# A helical minibinder against a Sphingomonadales NUDIX hydrolase

The starting design was a 64-residue, three-helix minibinder set against a NUDIX hydrolase from Sphingomonadales.

Target sequence: MTSPDPAGAIAAATVIVVRDGADGLEILAIERAKGMGFAGGAIAFPGGKVDPGDAPSTEAFIGFAGLAPDDAIARVAAAREAFEESGILFSAGPVVDHGTRTRLRPASDSHAIGFAELLGEIGHSLDAAVLRPFARWLPPMGLHKRFDTRFYVAALPEGEVMLADGHEAVHARWATPALLLREADEGLISLLFPTRCNIARLGQFASAAALLADETPPPFVQPDILEDGWLSIPEGIGYPYVRERLERVRRE

Starting binder: MRDKDFKDEILEVILEIMRILREAEKRGEPPPDYEDLIDEMLRRFPDFSREDLEEILEFLSELL

Predicted complex (target, then binder):
Amino acid sequence: MTSPDPAGAIAAATVIVVRDGADGLEILAIERAKGMGFAGGAIAFPGGKVDPGDAPSTEAFIGFAGLAPDDAIARVAAAREAFEESGILFSAGPVVDHGTRTRLRPASDSHAIGFAELLGEIGHSLDAAVLRPFARWLPPMGLHKRFDTRFYVAALPEGEVMLADGHEAVHARWATPALLLREADEGLISLLFPTRCNIARLGQFASAAALLADETPPPFVQPDILEDGWLSIPEGIGYPYVRERLERVRRE
Amino acid sequence: MRDKDFKDEILEVILEIMRILREAEKRGEPPPDYEDLIDEMLRRFPDFSREDLEEILEFLSELL
């Protein structure tokens, strides 16, 4: 099978932040604000578009040499988006106080400061290994907004806490994959197809430690909408949830 | 846009968009650009406005 052509796609990065709680593996779930069209109220992971400024261009970036360029820049984007949307810094260095974080989060979000400059200002380094590839999703050619999304998993760093700022992360919480899937089945939350697939895959791991120890190569996932109305991904690539009815994602 | 018949037609629009893209791929042709796709869908589904079709295309990008 030939690799699909990413030409024209918008590069995106997503980070699934994980920890071990009382009930095992917990993931950081962000609820999007109501009134945002079809995606209003949906659960999401931190993430967004890759910016050209995300290139690992300074000595603050450790272990990025030898990575494919698209992977390298996406890891930086994932770390930046996690900081912007959840307040979590995956970089290491001196303690960054609340006042500095409060100033830098909106500055990063508005592009007033690039992430390389931000790391330099706080004296931090970002190690590529903390953002571990989980999957790559690339939908069919021809969609007007076709996202080439790289998913990473990253452990919540010791001493870091999620800080909801009332903007993009209006409601955020730690939850097990099983709880999120149950709430979606009960109609309490909305999960778009890629998110549901990834949560179901995460649910196969008993702990964050087990997930992070897994050496399975990240699957390349090509979602599609079949002629008979099924949203689908290929079977046999590690996903236990591979299809759902198109009607299901619209509960109106 | 809460009319059940309109919601059913939205699904048909999505399926038709995917069919057009799939047929171009089968023929080895480039996919239609955004404006050409919108114009074609307006012809096939005259009850939809341009704004409706733009929203459907945005939604489609979130489904996949």
């Amino acid at each position: 099978m030939t690799s699909p052509d990413p030409a024209g796609a918008i590069a995106a990065a997503t980070v699934i932040v994980v920890r071990d709680g009382a009930d095992g593996l917990e993931i950081l779930a962000i609820e999007r604000a109501k009134g945002m069209g079809f995606a209003g109220g949906a659960i999401a992971f931190p993430g967004g578009k890759v910016d050209p400024g995300d290139a690992p261009s300074t000595e603050a970036f450790i272990g990025f040499a030898g990575l494919a360029p698209d992977d390298a820049i996406a890891r930086v984007a994932a770390a930046r988006e996690a900081f912007e949307e959840s307040g979590i810094l995956f970089s290491a260095g001196p303690v960054v106080d609340h006042g500095t974080r409060t100033r830098l989060r909106p500055a990063s979000d508005s592009h007033a400061i690039g992430f390389a400059e931000l790391l330099g200002e706080i004296g931090h380094s970002l190690d590529a290994a903390v953002l571990r590839p989980f999957a790559r999703w690339l939908p069919p050619m021809g969609l007007h907004k076709r996202f080439d999304t790289r998913f990473y998993v990253a452990a919540l760093p010791e001493g870091e806490v999620m800080l909801a700022d009332g903007h993009e992360a209006v409601h955020a919480r730690w939850a097990t994959p099983a709880l999120l899937l149950r709430e979606a089945d009960e109609g309490l939350i909305s999960l778009l197809f890629p998110t549901r697939c990834n949560i179901a895959r995460l649910g196969q791991f008993a702990s964050a430690a087990a997930l992070l120890a897994d050496e399975t190569p990240p699957p390349f996932v090509q979602p599609d909408i079949l002629e008979d109305g099924w949203l689908s991904i290929p079977e046999g690539i590690g996903y236990p949830y591979v299809r759902e009815r198109l009607e299901r994602v619209r509960r109106e | 846009m809460r009319d059940k018949d309109f919601k059913d037609e939205i699904l048909e629009v999505i399926l038709e968009i995917m069919r057009i893209l799939r047929e171009a791929e089968k023929r080895g042709e480039p996919p239609p650009d955004y404006e050409d796709l919108i114009d074609e869908m307006l012809r096939r589904f005259p009850d939809f406005s341009r704004e409706d079709l733009e929203e459907i295309l945005e939604f489609l990008s979130e489904l996949l």

Binder helix 1 lay along target L246 and I225, while helix 3 met target F38, K145 and V249. The binder's last residue, L64, nestled among target P139, P223, D224 and I225. All structures were computed, and changes in binding reflect a model's assessment of each interface, not measurements.

## K7Y and L63Q

K7 in helix 1 grazed target E252, and L63 in helix 3 rested on target V249. Together, the substitutions left the predicted hold about as it was. Y7 met target R248, while Q63 reached target L192 and L231 and hydrogen-bonded to the F193 backbone. Lost contacts at binder L11 and R22 may have offset these gains.

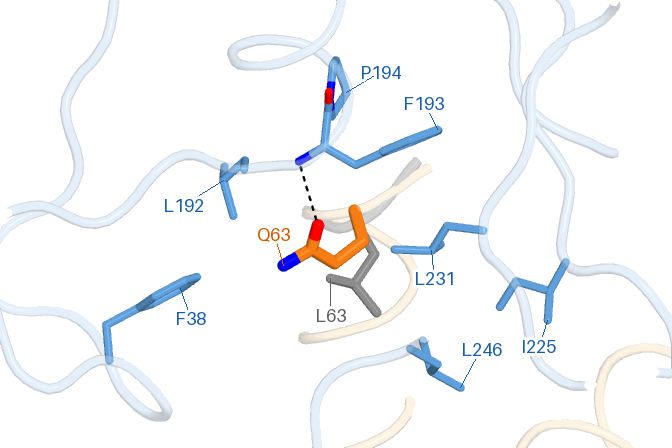
L63Q (old side chain gray, new orange) is shown with target residues in blue, including L192, F193 and L231. Dashes in these pictures mark polar contacts in a single prediction; the discussion ignores those that don't recur across predictions.

## L15A and L64E

L15 in helix 1 touched target L246, and L64 occupied the pocket around target P139 and I225. The pair was predicted to hinder binding severely. No reliable pose emerged, so contacts could not explain it, though trimming one leucine and putting charge in a largely nonpolar pocket could both be costly.

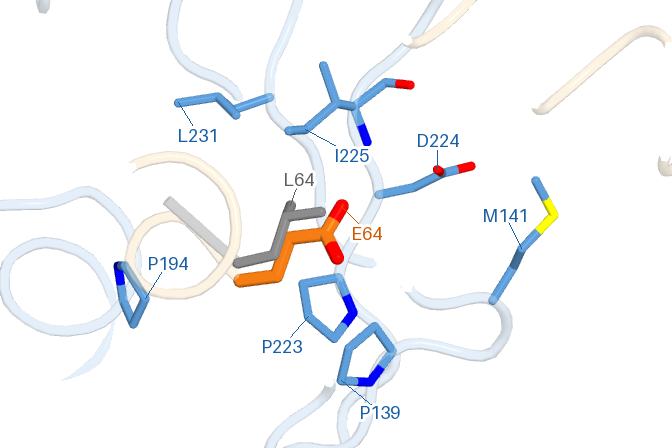
L64E is shown with target P139, P223, D224 and I225.

## L15I and L63W

These leucines had contacted target L246 and V249, respectively. The variant was expected to stick far worse than the starting design, still the current lead. I15 traded target L246 for E227 and G229, while W63 added target F38, L192 and F193. Lost packing or excess bulk may have outweighed the additions.

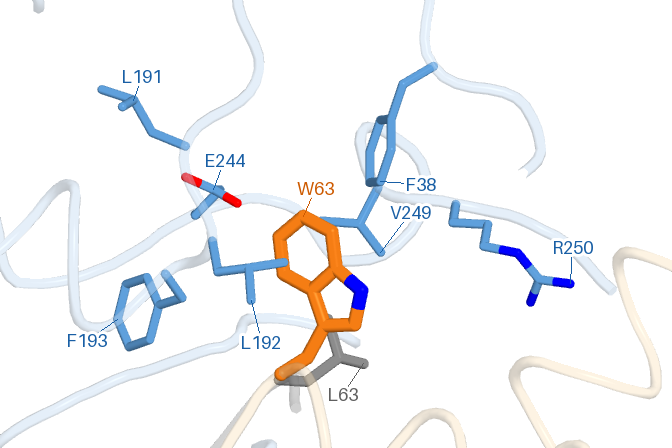
L63W is shown with target F38, L192, F193 and V249.

## R22Y and S61D

R22 in helix 1 formed salt bridges with target D224 and E227 and hydrogen-bonded to the I225 backbone; S61 in helix 3 touched target K145. The modelled hold was essentially unchanged. In a shifted pose, Y22 lay along target I225 to E227, and D61 bonded to the target K145 backbone and reached F147, perhaps compensating for lost salt bridges.

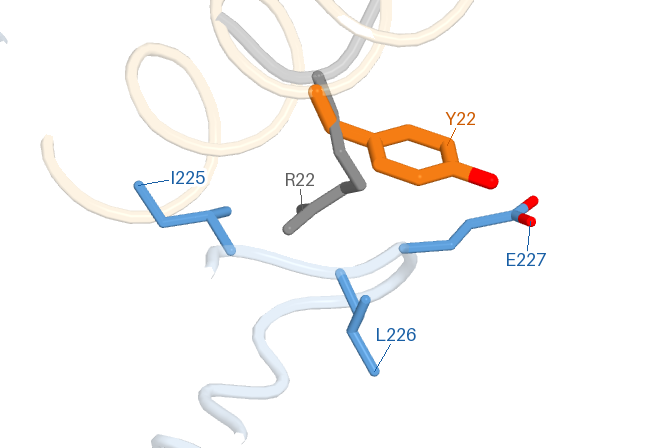
R22Y is shown with target I225, L226 and E227, the old binder overlaid on the new pose.

## L21V and L64F

L21 in helix 1 covered target G142 and L143, and L64 sat in its pocket. These substitutions hindered predicted binding. F64 added target P140, L143 and L231, but the shorter V21 lost L143. Either that loss or the ring's fit could have been responsible.

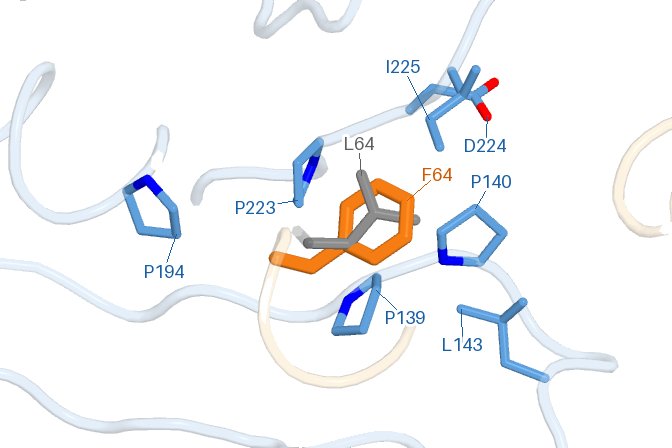
L64F is shown with target P139, P140, L143 and I225.

## P31Y and S61P

P31, in a binder loop, touched target G142, and S61 touched target K145. The binder bearing both substitutions was predicted to stick better and became the current lead. Y31 extended to target M141 and P61 to target F147, while binder I10 and I56 gained target F38. Broader nonpolar packing probably helped, although neither substitution was tested alone.

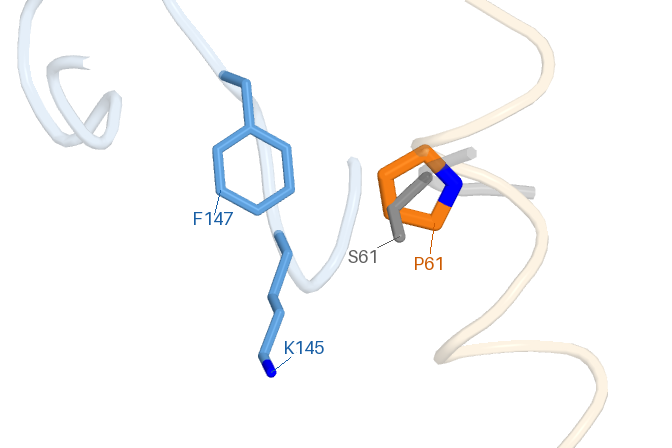
S61P is shown with target K145 and F147.

## Y31Q and L64W

Y31 lay on target M141 and G142, and L64 remained in the P139 pocket. The computed hold became far looser than the current lead's. Q31 only brushed target G142, W64 added target L143, and binder F59 lost target V249. Removing the loop's ring and crowding the pocket were both plausible causes.

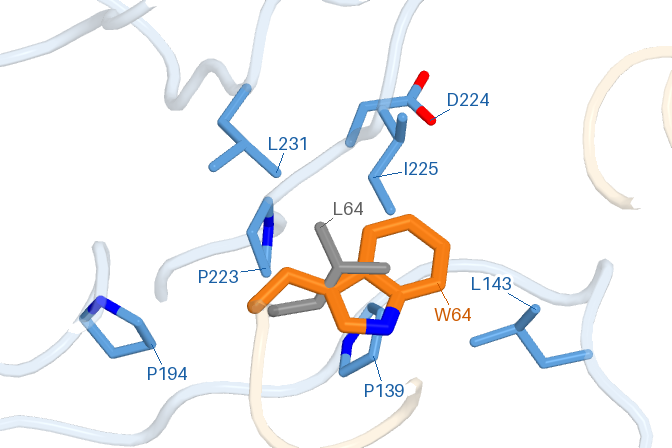
L64W is shown with target P139, L143, P223 and I225.

## K7E and L15Y

In the current lead, K7 touched target R250, and L15 touched target G229 and L246. The pair was predicted to hinder binding. Both new residues kept those partners, so their contacts explained little. Elsewhere, binder L21 lost target G142 and binder M18 gained target M141, hinting that helix 1 had adjusted to the tyrosine.

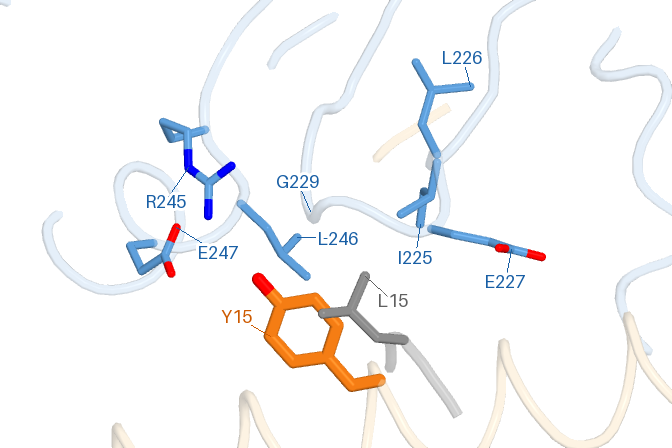
L15Y is shown with target G229 and L246.

## D8R and R22K

D8 in helix 1 paired with target R250, while R22 engaged target E227 and the I225 backbone. This variant was expected to stick about as well as the current lead. R8 found no steady partner, but K22 kept the backbone bond and paired with target D224, and binder E55 paired with target R251. These salt bridges appeared exchangeable.

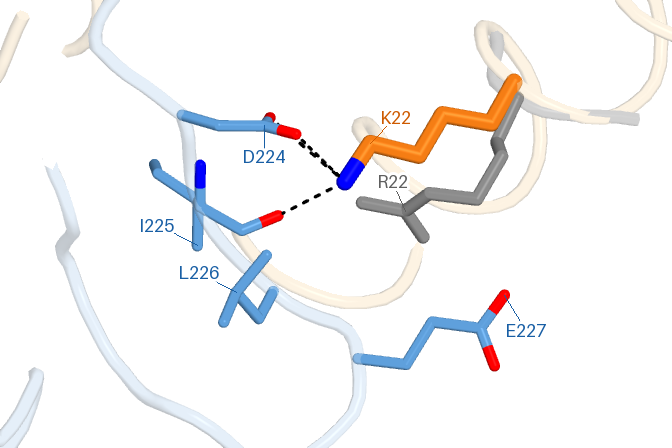
R22K is shown with target D224, I225 and E227.

## D8S and L64F

D8 again began paired with target R250, and L64 against target P139 and I225. The substitutions left the predicted hold much as it was. S8 made no lasting contact, while F64 added target P140 and L143. The pocket could evidently accept phenylalanine here, casting some suspicion on L21V earlier, although the lead had since changed.

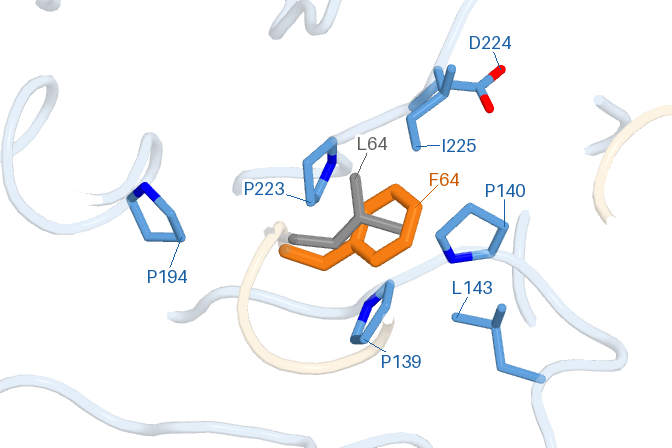
L64F is shown with target P139, P140, L143 and P223.

## L11V and Y34F

L11 in helix 1 touched target L246, E247 and R250, and Y34 in helix 2 leaned on target H144. The pair helped predicted binding and was carried forward in the current lead. V11 kept target L246 and E247 but released R250, and F34 stayed on target H144. No new contact explained the gain; a smaller side chain or loss of the hydroxyl may have eased the fit.

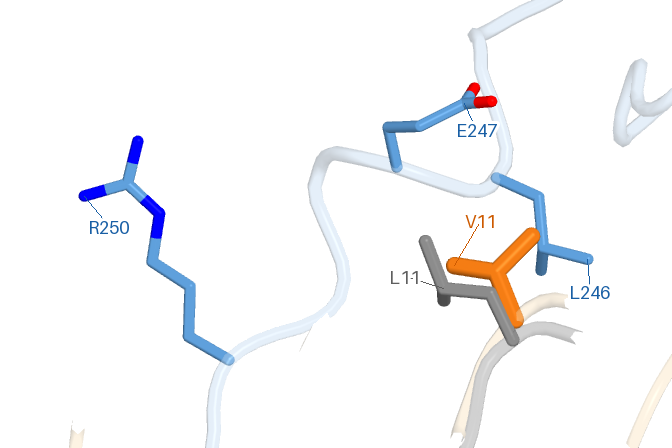
L11V is shown with target L246, E247 and R250.

## E58P and L64F

E58 in helix 3 hydrogen-bonded to target H144 and paired with K145, while L64 filled its usual pocket. The variant was predicted to stick far worse than the current lead. P58 had no stable partner, and F64 lost target D224. Since phenylalanine had been tolerated once, proline was the likelier cause, removing polar contacts and possibly distorting the helix.

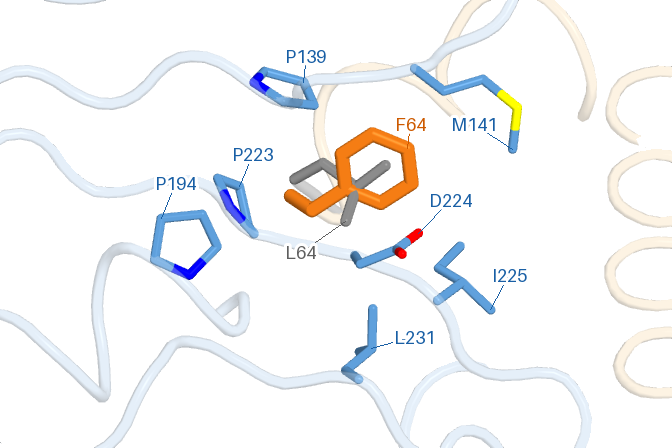
L64F is shown with target P139, P223, D224 and I225.

## F6Y and R22K

F6 in helix 1 skimmed target R251, and R22 engaged target E227 and the I225 backbone. The modelled hold stayed about the same. Y6 made no consistent contact, while K22 again kept the backbone bond and switched to target D224, suggesting that either basic residue served.

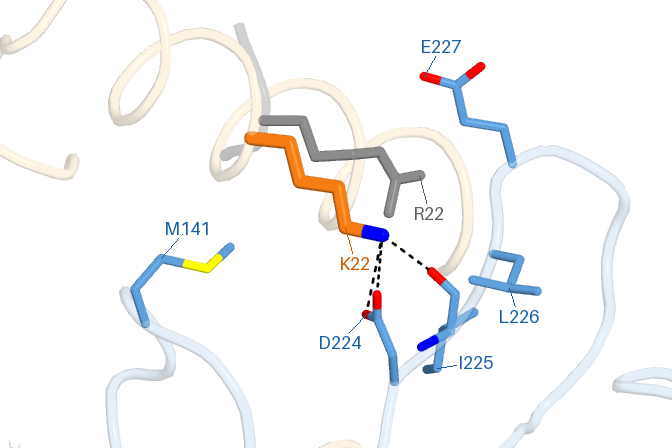
R22K is shown with target D224, I225 and E227.

## I10V and L15Y

I10 in helix 1 rested on target F38, and L15 on target G229 and L246. These substitutions were predicted to hinder binding greatly. V10 retained its partner, but Y15 left both of its own for target E227, bonding to its backbone. Binder R22 lost its salt bridge and binder E58 its hydrogen bond. Tyrosine had now featured in two setbacks here, suggesting a poor fit.

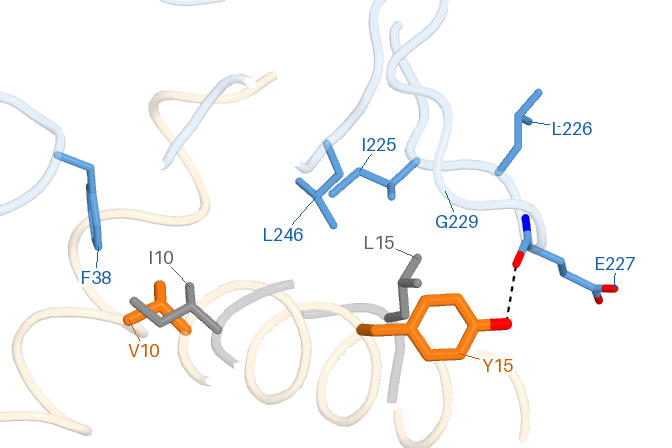
L15Y and I10V are shown with target F38, E227, G229 and L246.

## F34M and L64I

F34 contacted target H144, and L64 the P139 pocket. The resulting binder was expected to stick worse than the current lead. Both replacements kept their partners, and I64 added target L143, but the salt bridge to target E227 and the hydrogen bond to target H144 disappeared. Losing the ring or moving the side-chain branch may have altered the seating.

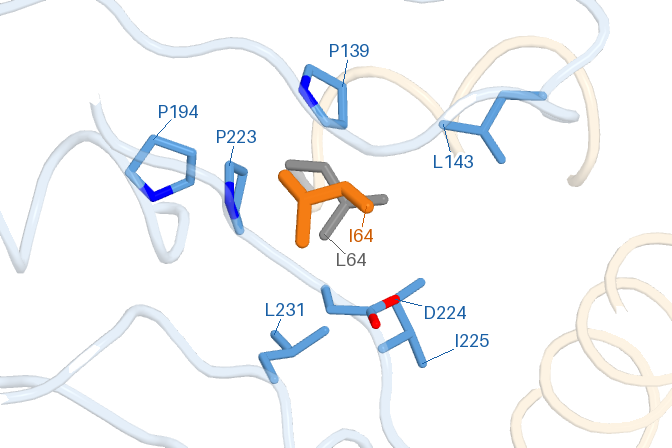
L64I is shown with target P139, L143, P223 and I225.

## The design with L11V, P31Y, Y34F and S61P

The best design carried these four substitutions. Its interface was confidently modelled, and its predicted binding was far better than the starting design's.

Final binder: MRDKDFKDEIVEVILEIMRILREAEKRGEPYPDFEDLIDEMLRRFPDFSREDLEEILEFLPELL

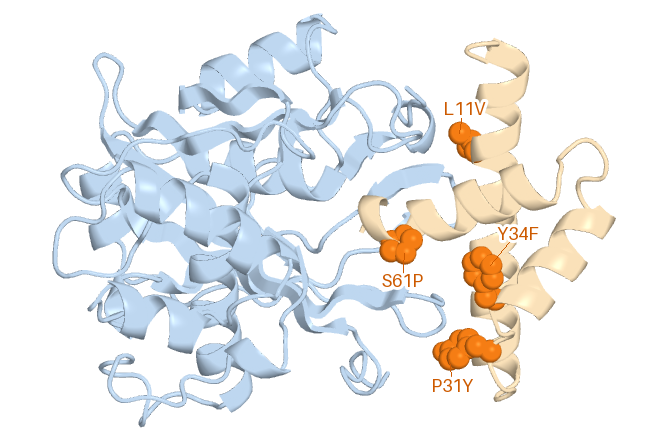
The final complex is shown with the target pale blue, the binder pale orange and the substituted side chains as orange spheres.

The predictions favored a broad, mostly nonpolar binder face: aliphatic V11, I14 and L15 against target L246, M18 against target I225, L21 against target L143, and I10, I56 and F59 around target F38. Along the target stretch from M141 to F147, they favored binder rings at 31 and 34, proline at 61 and glutamate at 58. Leucine suited the pocket at binder position 64, whereas positions 6, 8 and 22 tolerated the changes tried.

Because substitutions came in pairs, individual preferences remained inferences. The predictions argued against replacing binder L15, shortening L21, placing proline at 58, or putting charge or tryptophan at 64. Extra contacts from a bulkier side chain did not by themselves signal tighter predicted binding.